Fitting a nanobody to an acetylserotonin O-methyltransferase dimerisation domain

How does a binder grip short helices and loops where small nonpolar side chains lie among acidic groups and exposed backbone? That is the problem on this target, an acetylserotonin O-methyltransferase dimerisation domain-containing protein from Verrucomicrobiota. Every structure and binding effect here is a computed estimate, and none is measured.

Target sequence: MSSRDINLDGTEISVIKALGFGSSDVSGADLIAHCADLPIAELIDCLQGLMGIGYVVSDKSSFYKQEEVQQAHFRVNSGYMKDLREALDPRPEVKKSKRVRRE

Starting nanobody: QVQLQESGGGLVQAGGSLRLSCAASGSTFSIAATGWYRQAPGKEREFVAAISRRGGTKYADSVKGRFTISRDNAKNTVYLQMNSLKPEDTAVYYCAVFMIGSPSLKYWGQGTQVTVSS

The predicted pose of the binder on its target:
Amino acid sequence: MSSRDINLDGTEISVIKALGFGSSDVSGADLIAHCADLPIAELIDCLQGLMGIGYVVSDKSSFYKQEEVQQAHFRVNSGYMKDLREALDPRPEVKKSKRVRRE
Amino acid sequence: QVQLQESGGGLVQAGGSLRLSCAASGSTFSIAATGWYRQAPGKEREFVAAISRRGGTKYADSVKGRFTISRDNAKNTVYLQMNSLKPEDTAVYYCAVFMIGSPSLKYWGQGTQVTVSS
Repeated sequence: MSSRDINLDGTEISVIKALGFGSSDVSGADLIAHCADLPIAELIDCLQGLMGIGYVVSDKSSFYKQEEVQQAHFRVNSGYMKDLREALDPRPEVKKSKRVRRE
Repeated sequence: QVQLQESGGGLVQAGGSLRLSCAASGSTFSIAATGWYRQAPGKEREFVAAISRRGGTKYADSVKGRFTISRDNAKNTVYLQMNSLKPEDTAVYYCAVFMIGSPSLKYWGQGTQVTVSS
């Protein structure tokens, strides 16, 4: 199921970057602040999707509004940290080659 | 390396207004977002409002419609305009900044006391 070809959209990248790869949970309040330019519905949808595929874990199994997210805690699943870190830190050759060919 | 200085706290009567300021210095061009939090005696620190680098804002439900967060990039200062203040808004208010490229790095101000008398 997990592969080296993790493909994250811009919202997923923003959320995973805001969580970081540390050992401590990130409070939902801090996550909301870090991602203040995302509509709360989009943040909620993204978190639920990332939890559903197992990249993110939380002490709350469900939440539907900002106040519920504020009281939850989140982190990147330790089982995916290496793969997600590599997906977020794209190799310069691959990224550069793609941009050059497309432009 | 960001230093934060809060100001604007004080004593105000219910229904009044205050404007808090969070002035940042140091590596300010690397700030991704700034938030305001508050902590009342005996309670946990809670989220109040935030503004992102791109200008997006969020507010806690308890302050929506009464508080406004804004930013002056020329002064590296984030403001919290607090109107229609209530005794339950009494707390120490803290600003925090979140850095680009270091998602675990967060810097806090020292806090400013807001006291709303009935």

Numbering runs sequentially along each chain, without an antibody scheme. Substitutions are always in the binder, and each round is compared with the reference, the best design so far.

Ser102, in CDR3, has no steady target contact. Is the Ser102 to Pro variant predicted to bind more tightly or more loosely? More loosely. It cannot be placed reliably on the target, perhaps because proline restricts the loop's shape.

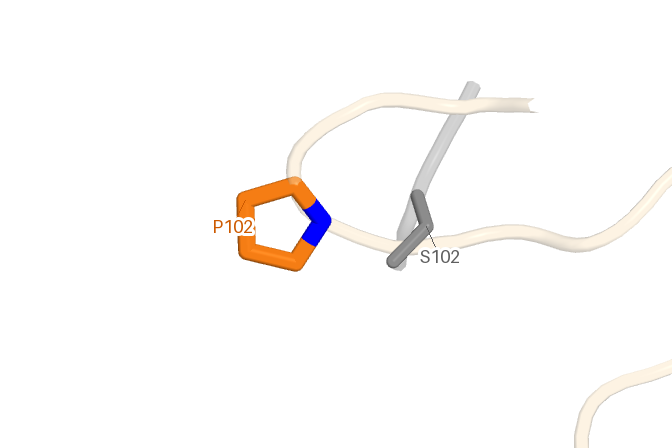
Ser102 to Pro, with no target residue near enough to draw; close-ups show old side chains in gray, new ones in orange and target residues in blue. Each close-up shows one of several predicted models, with close polar atoms joined by dashes; only those that persist from model to model count as bonds in the text.

Gly56, in CDR2, grazes target Ala36 and Asp37. How would Gly56 to Met change modelled engagement? It weakens it, leaving the binding position uncertain. A side chain here may crowd the target loop or strain a turn that needs glycine.

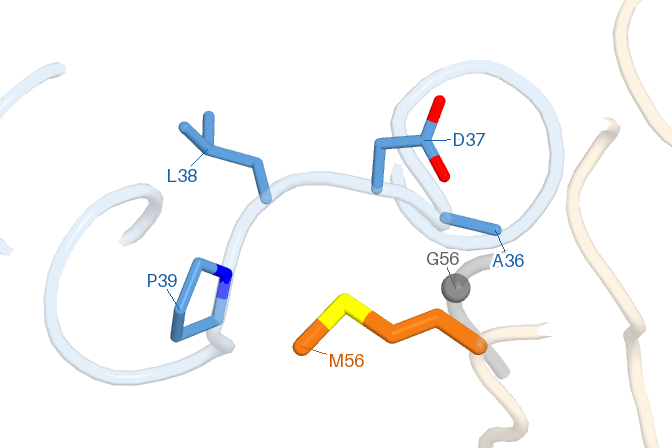
Gly56 to Met beside target Ala36, Asp37, Leu38 and Pro39.

Ile51, in CDR2, only brushes target Ala36. Is the Ile51 to Val variant a stronger binder? No, it is predicted to be weaker, with no dependable fit. So faint a contact does not explain the loss.

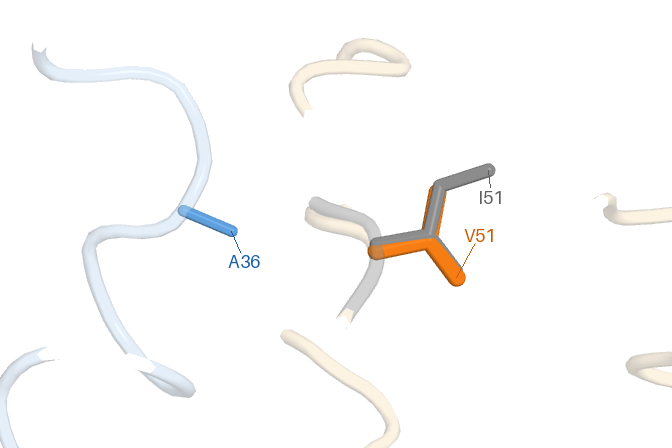
Ile51 to Val beside target Ala36.

Binder Ala33, in CDR1, rests on target His34, Ile51 brushes target Ala36, and CDR3's Phe98 covers target Asp30, Ala33 and His34. With Ala33 to Arg, Ile51 to Leu and Phe98 to Ile, would binding get stronger? No, it is expected to weaken, and no clear complex emerges. Crowding by arginine or loss of the aromatic ring could contribute, but neither is tested alone.

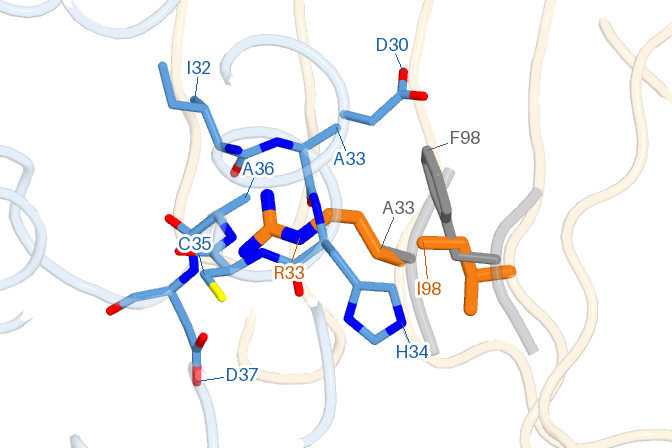
Phe98 to Ile and Ala33 to Arg near target Asp30, Ala33 and His34.

Ser52, in CDR2, lies against target Ala36 and Asp37. Does Ser52 to Asp give a tighter or a looser binder? Looser, in the prediction, with no settled placement. A larger, negative side chain probably fits poorly beside acidic Asp37.

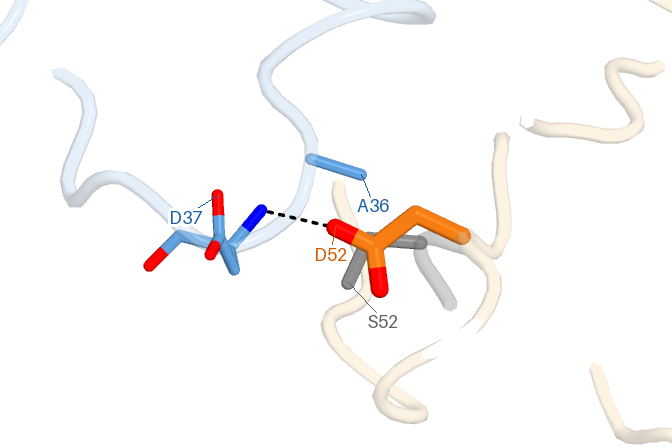
Ser52 to Asp beside target Ala36 and Asp37.

Besides Ser52's contacts, the backbone of CDR2's Tyr59 hydrogen-bonds to target Gln66, and CDR3's Lys106 forms a salt bridge with target Asp30. How would Ser52 to Leu, Tyr59 to Phe and Lys106 to Phe change engagement? Computed engagement weakens, and the docking is unreliable. Phenylalanine cannot form the salt bridge, though the other substitutions may share the blame.

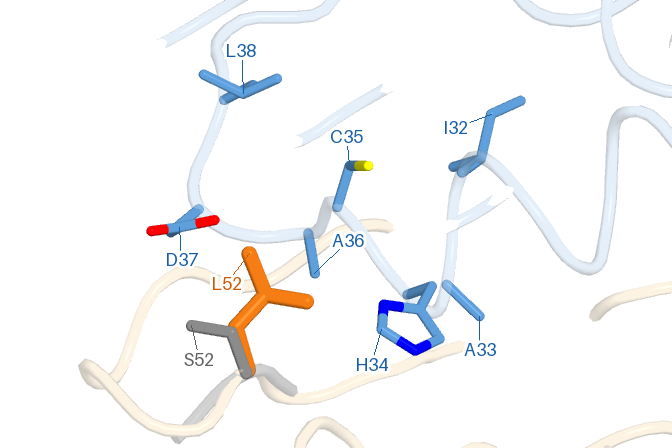
Ser52 to Leu beside the target stretch from Ile32 to Leu38.

Ala50, in CDR2, sits against target Ala33. Is the Ala50 to Gly variant stronger? No, it is modelled as weaker, without a trustworthy fit. Removing the methyl group likely leaves a gap in a snug nonpolar contact.

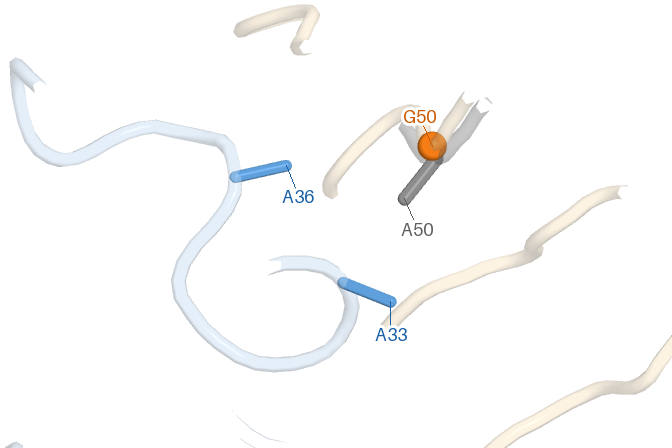
Ala50 to Gly near target Ala33 and Ala36.

Pro103, in CDR3, leans on target Lys17, Ala18 and Gly20. If the binder carried Pro103 to Val, would binding get stronger? Yes, it is predicted to get much stronger. Val103 forms a backbone-to-backbone hydrogen bond with target Ala18 and nestles against Ala18, Val26, Asp30 and His34. The backbone of binder Gly101 also gains a hydrogen bond to His34. Valine probably helps by supplying the backbone NH that proline lacks, along with a branched nonpolar side chain. This variant becomes the reference.

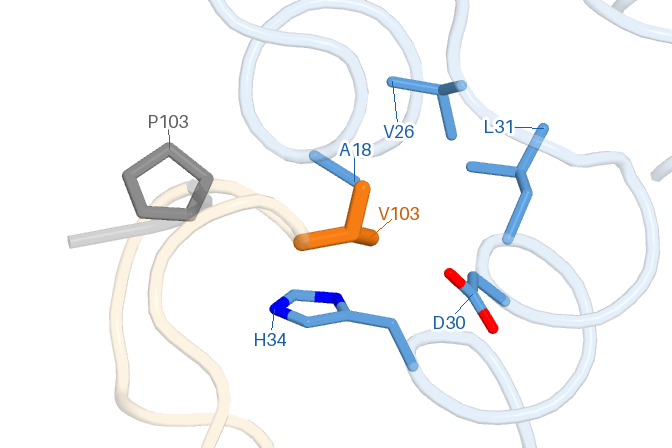
Pro103 to Val among target Ala18, Val26, Asp30, Leu31 and His34.

In CDR1, Phe29 has no steady target contact and Ala32 grazes target His34. CDR2's Lys58 lies on target Ile32, Ala36 and Ile40 and hydrogen-bonds to the backbones of Ala36 and Leu38. Do Phe29 to Ser, Ala32 to Lys and Lys58 to Gln make a tighter or a looser binder? Tighter, by prediction. Lys32 rests on His34 and hydrogen-bonds to its backbone. Gln58 keeps the Ile32 and Ala36 packing and the Leu38 bond, while Ser29 makes no steady contact. The new bond may help, but the credit cannot be divided. All three join Val103 in the reference.

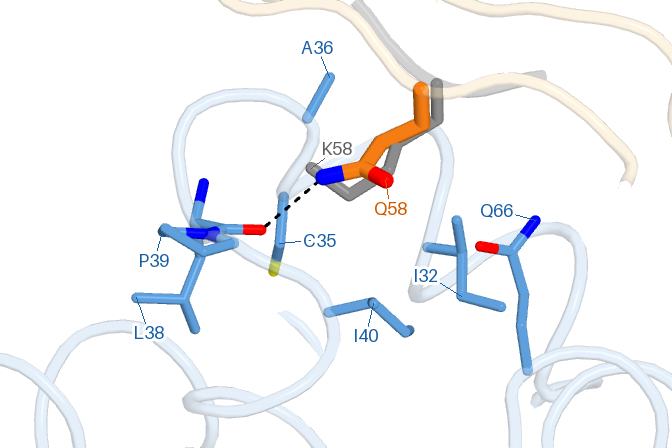
Lys58 to Gln near target Ile32, Ala36, Leu38 and Ile40.

In CDR3, Phe98 covers target Asp30, Ala33 and His34, Met99 skims His34, and Lys106 pairs with Asp30. How would Phe98 to Arg, Met99 to Gln and Lys106 to Arg change engagement? Predicted engagement weakens sharply, with no credible placement. Position 106 stays positive, so losing the ring is a plausible, unproven cause.

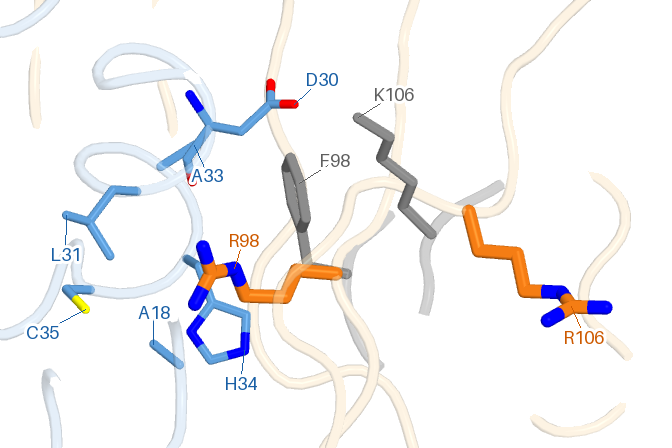
Phe98 to Arg and Lys106 to Arg near target Asp30, Ala33 and His34.

Tyr59 and Gly101 bond through their backbones to target Gln66 and His34, respectively, and Phe98 lies over the helix carrying His34. Is a variant with Tyr59 to Gly, Phe98 to Ser and Gly101 to Leu stronger? No, it is computed to be far weaker, and its position is unresolved. Lost aromatic packing and altered backbone flexibility could both contribute.

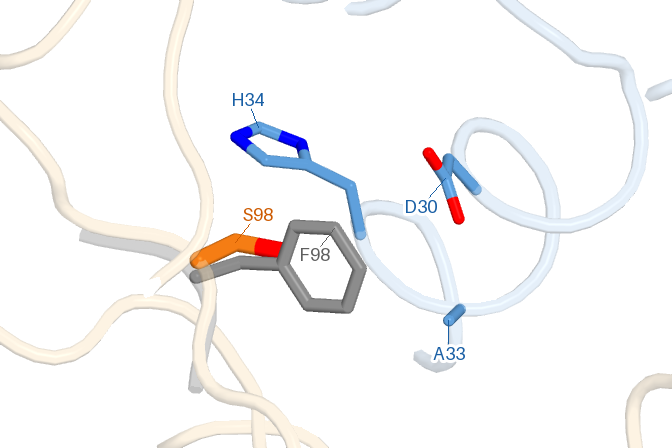
Phe98 to Ser beside target Asp30, Ala33 and His34.

In CDR2, Ser52 now hydrogen-bonds to target Asp37, Arg54 brushes that residue, and Thr57 grazes target Ala36. Would Ser52 to Asn, Arg54 to Tyr and Thr57 to Phe strengthen binding? No, it is expected to weaken greatly, with no convincing complex. All three replacements tried for Ser52 are larger, which suggests limited room, although only aspartate is tested alone.

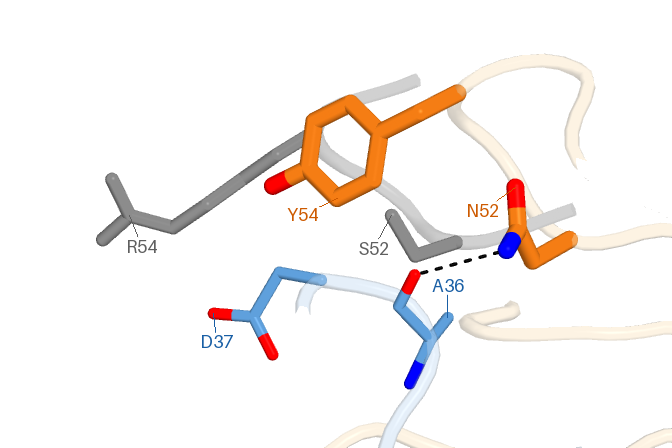
Ser52 to Asn and Arg54 to Tyr near target Ala36 and Asp37.

Ser102 now lightly touches target Lys17 through Gly20, and His34. On this reference, does Ser102 to Pro give a tighter or a looser binder? Much looser, as modelled. The binder shifts, Pro102 has no steady contact, and the hydrogen bonds from Lys32 and Gly101 to His34 and from Val103 to Ala18 disappear. Proline likely distorts the backbone that positions its neighbours.

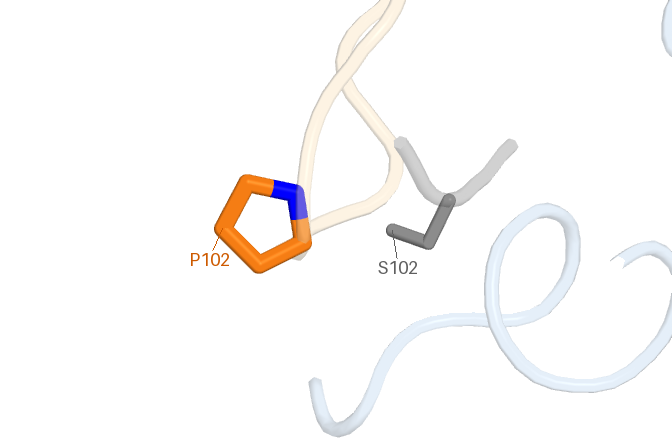
Ser102 to Pro, with no target residue near enough to draw.

Val103 bonds to the backbone of target Ala18 and fits among Ala18, Val26, Asp30, Leu31 and His34. How would Val103 to Thr change engagement? It greatly weakens predicted engagement. Thr103 keeps the backbone bond but loses contact with Asp30 and Leu31, and a new salt bridge from binder Arg54 to target Asp37 does not compensate. Threonine resembles valine in shape, so the likely cost is a hydroxyl where a methyl group packs better.

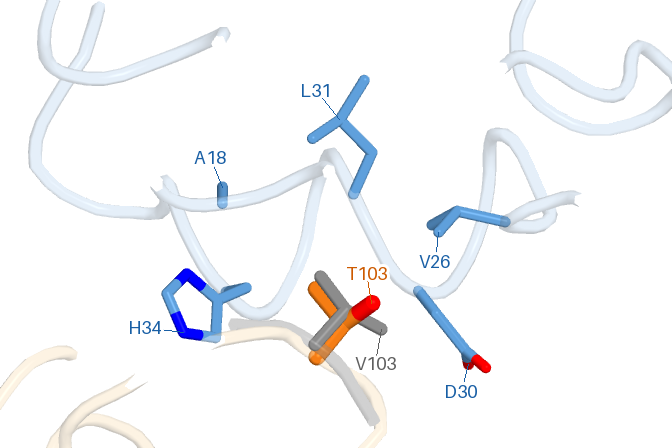
Val103 to Thr among target Ala18, Val26, Asp30, Leu31 and His34.

Binder Lys32, Ala33 and Phe98 all rest on target His34, and Lys32 also bonds to its backbone. Is a variant with Lys32 to Thr, Ala33 to Gln and Phe98 to Asn stronger? No, it is predicted to be far weaker, with no reliable docking. Together, the substitutions probably dismantle the packing around His34.

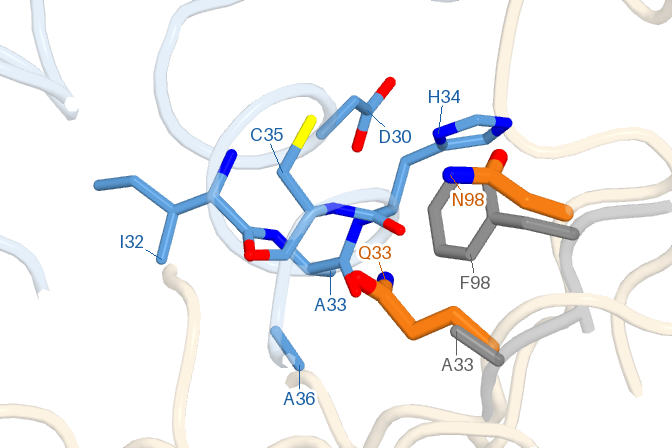
Ala33 to Gln and Phe98 to Asn near target Asp30, Ala33 and His34.

CDR2's Gly55 skims target Asp37, Gly56's backbone now hydrogen-bonds to it, and Lys106 pairs with target Asp30. With Gly55 to Ser, Gly56 to Arg and Lys106 to Ser, would binding get stronger? No, modelled binding weakens severely, and the placement is uncertain. Both a disturbed glycine turn and the missing salt bridge are plausible causes.

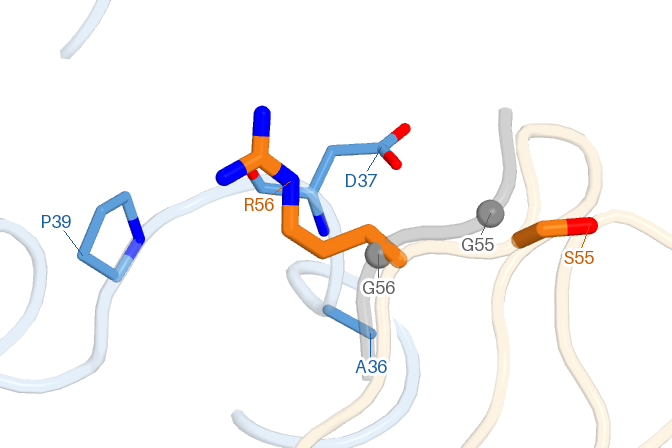
Gly56 to Arg and Gly55 to Ser near target Ala36, Asp37 and Pro39.

The best design carries Phe29 to Ser, Ala32 to Lys, Lys58 to Gln and Pro103 to Val. It is predicted to bind far better than the start, with moderate confidence in its modelled interface.

Final nanobody: QVQLQESGGGLVQAGGSLRLSCAASGSTSSIKATGWYRQAPGKEREFVAAISRRGGTQYADSVKGRFTISRDNAKNTVYLQMNSLKPEDTAVYYCAVFMIGSVSLKYWGQGTQVTVSS

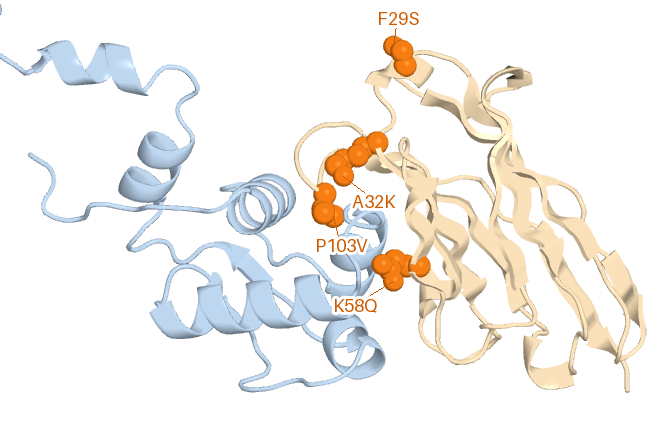
The final complex, with the target pale blue, the binder pale orange and side chains that differ from the start as orange spheres.

The predictions most clearly favor a branched nonpolar side chain at binder position 103, set against target Ala18, Val26 and Leu31, with its backbone free to bond to Ala18. Target His34 is enclosed by binder Lys32, Ala33, Gly101 and Phe98, although the need for each is untested in isolation. Target Asp30 takes a hydrogen bond from framework Tyr37 and a positive partner in Lys106.

Small residues appear to suit CDR2: Ala50 against target Ala33, and Ser52 and Gly56 bonding to target Asp37. Framework Phe47 and CDR2's Gln58 cover target Ile32, while Gln58 and Tyr59 bond to the target's Leu38 backbone and Gln66, respectively. The predictions favor keeping Ile51 and avoiding proline at 102 or 103, a polar side chain at 103, glycine at 50, and bulk or negative charge beside target Asp37.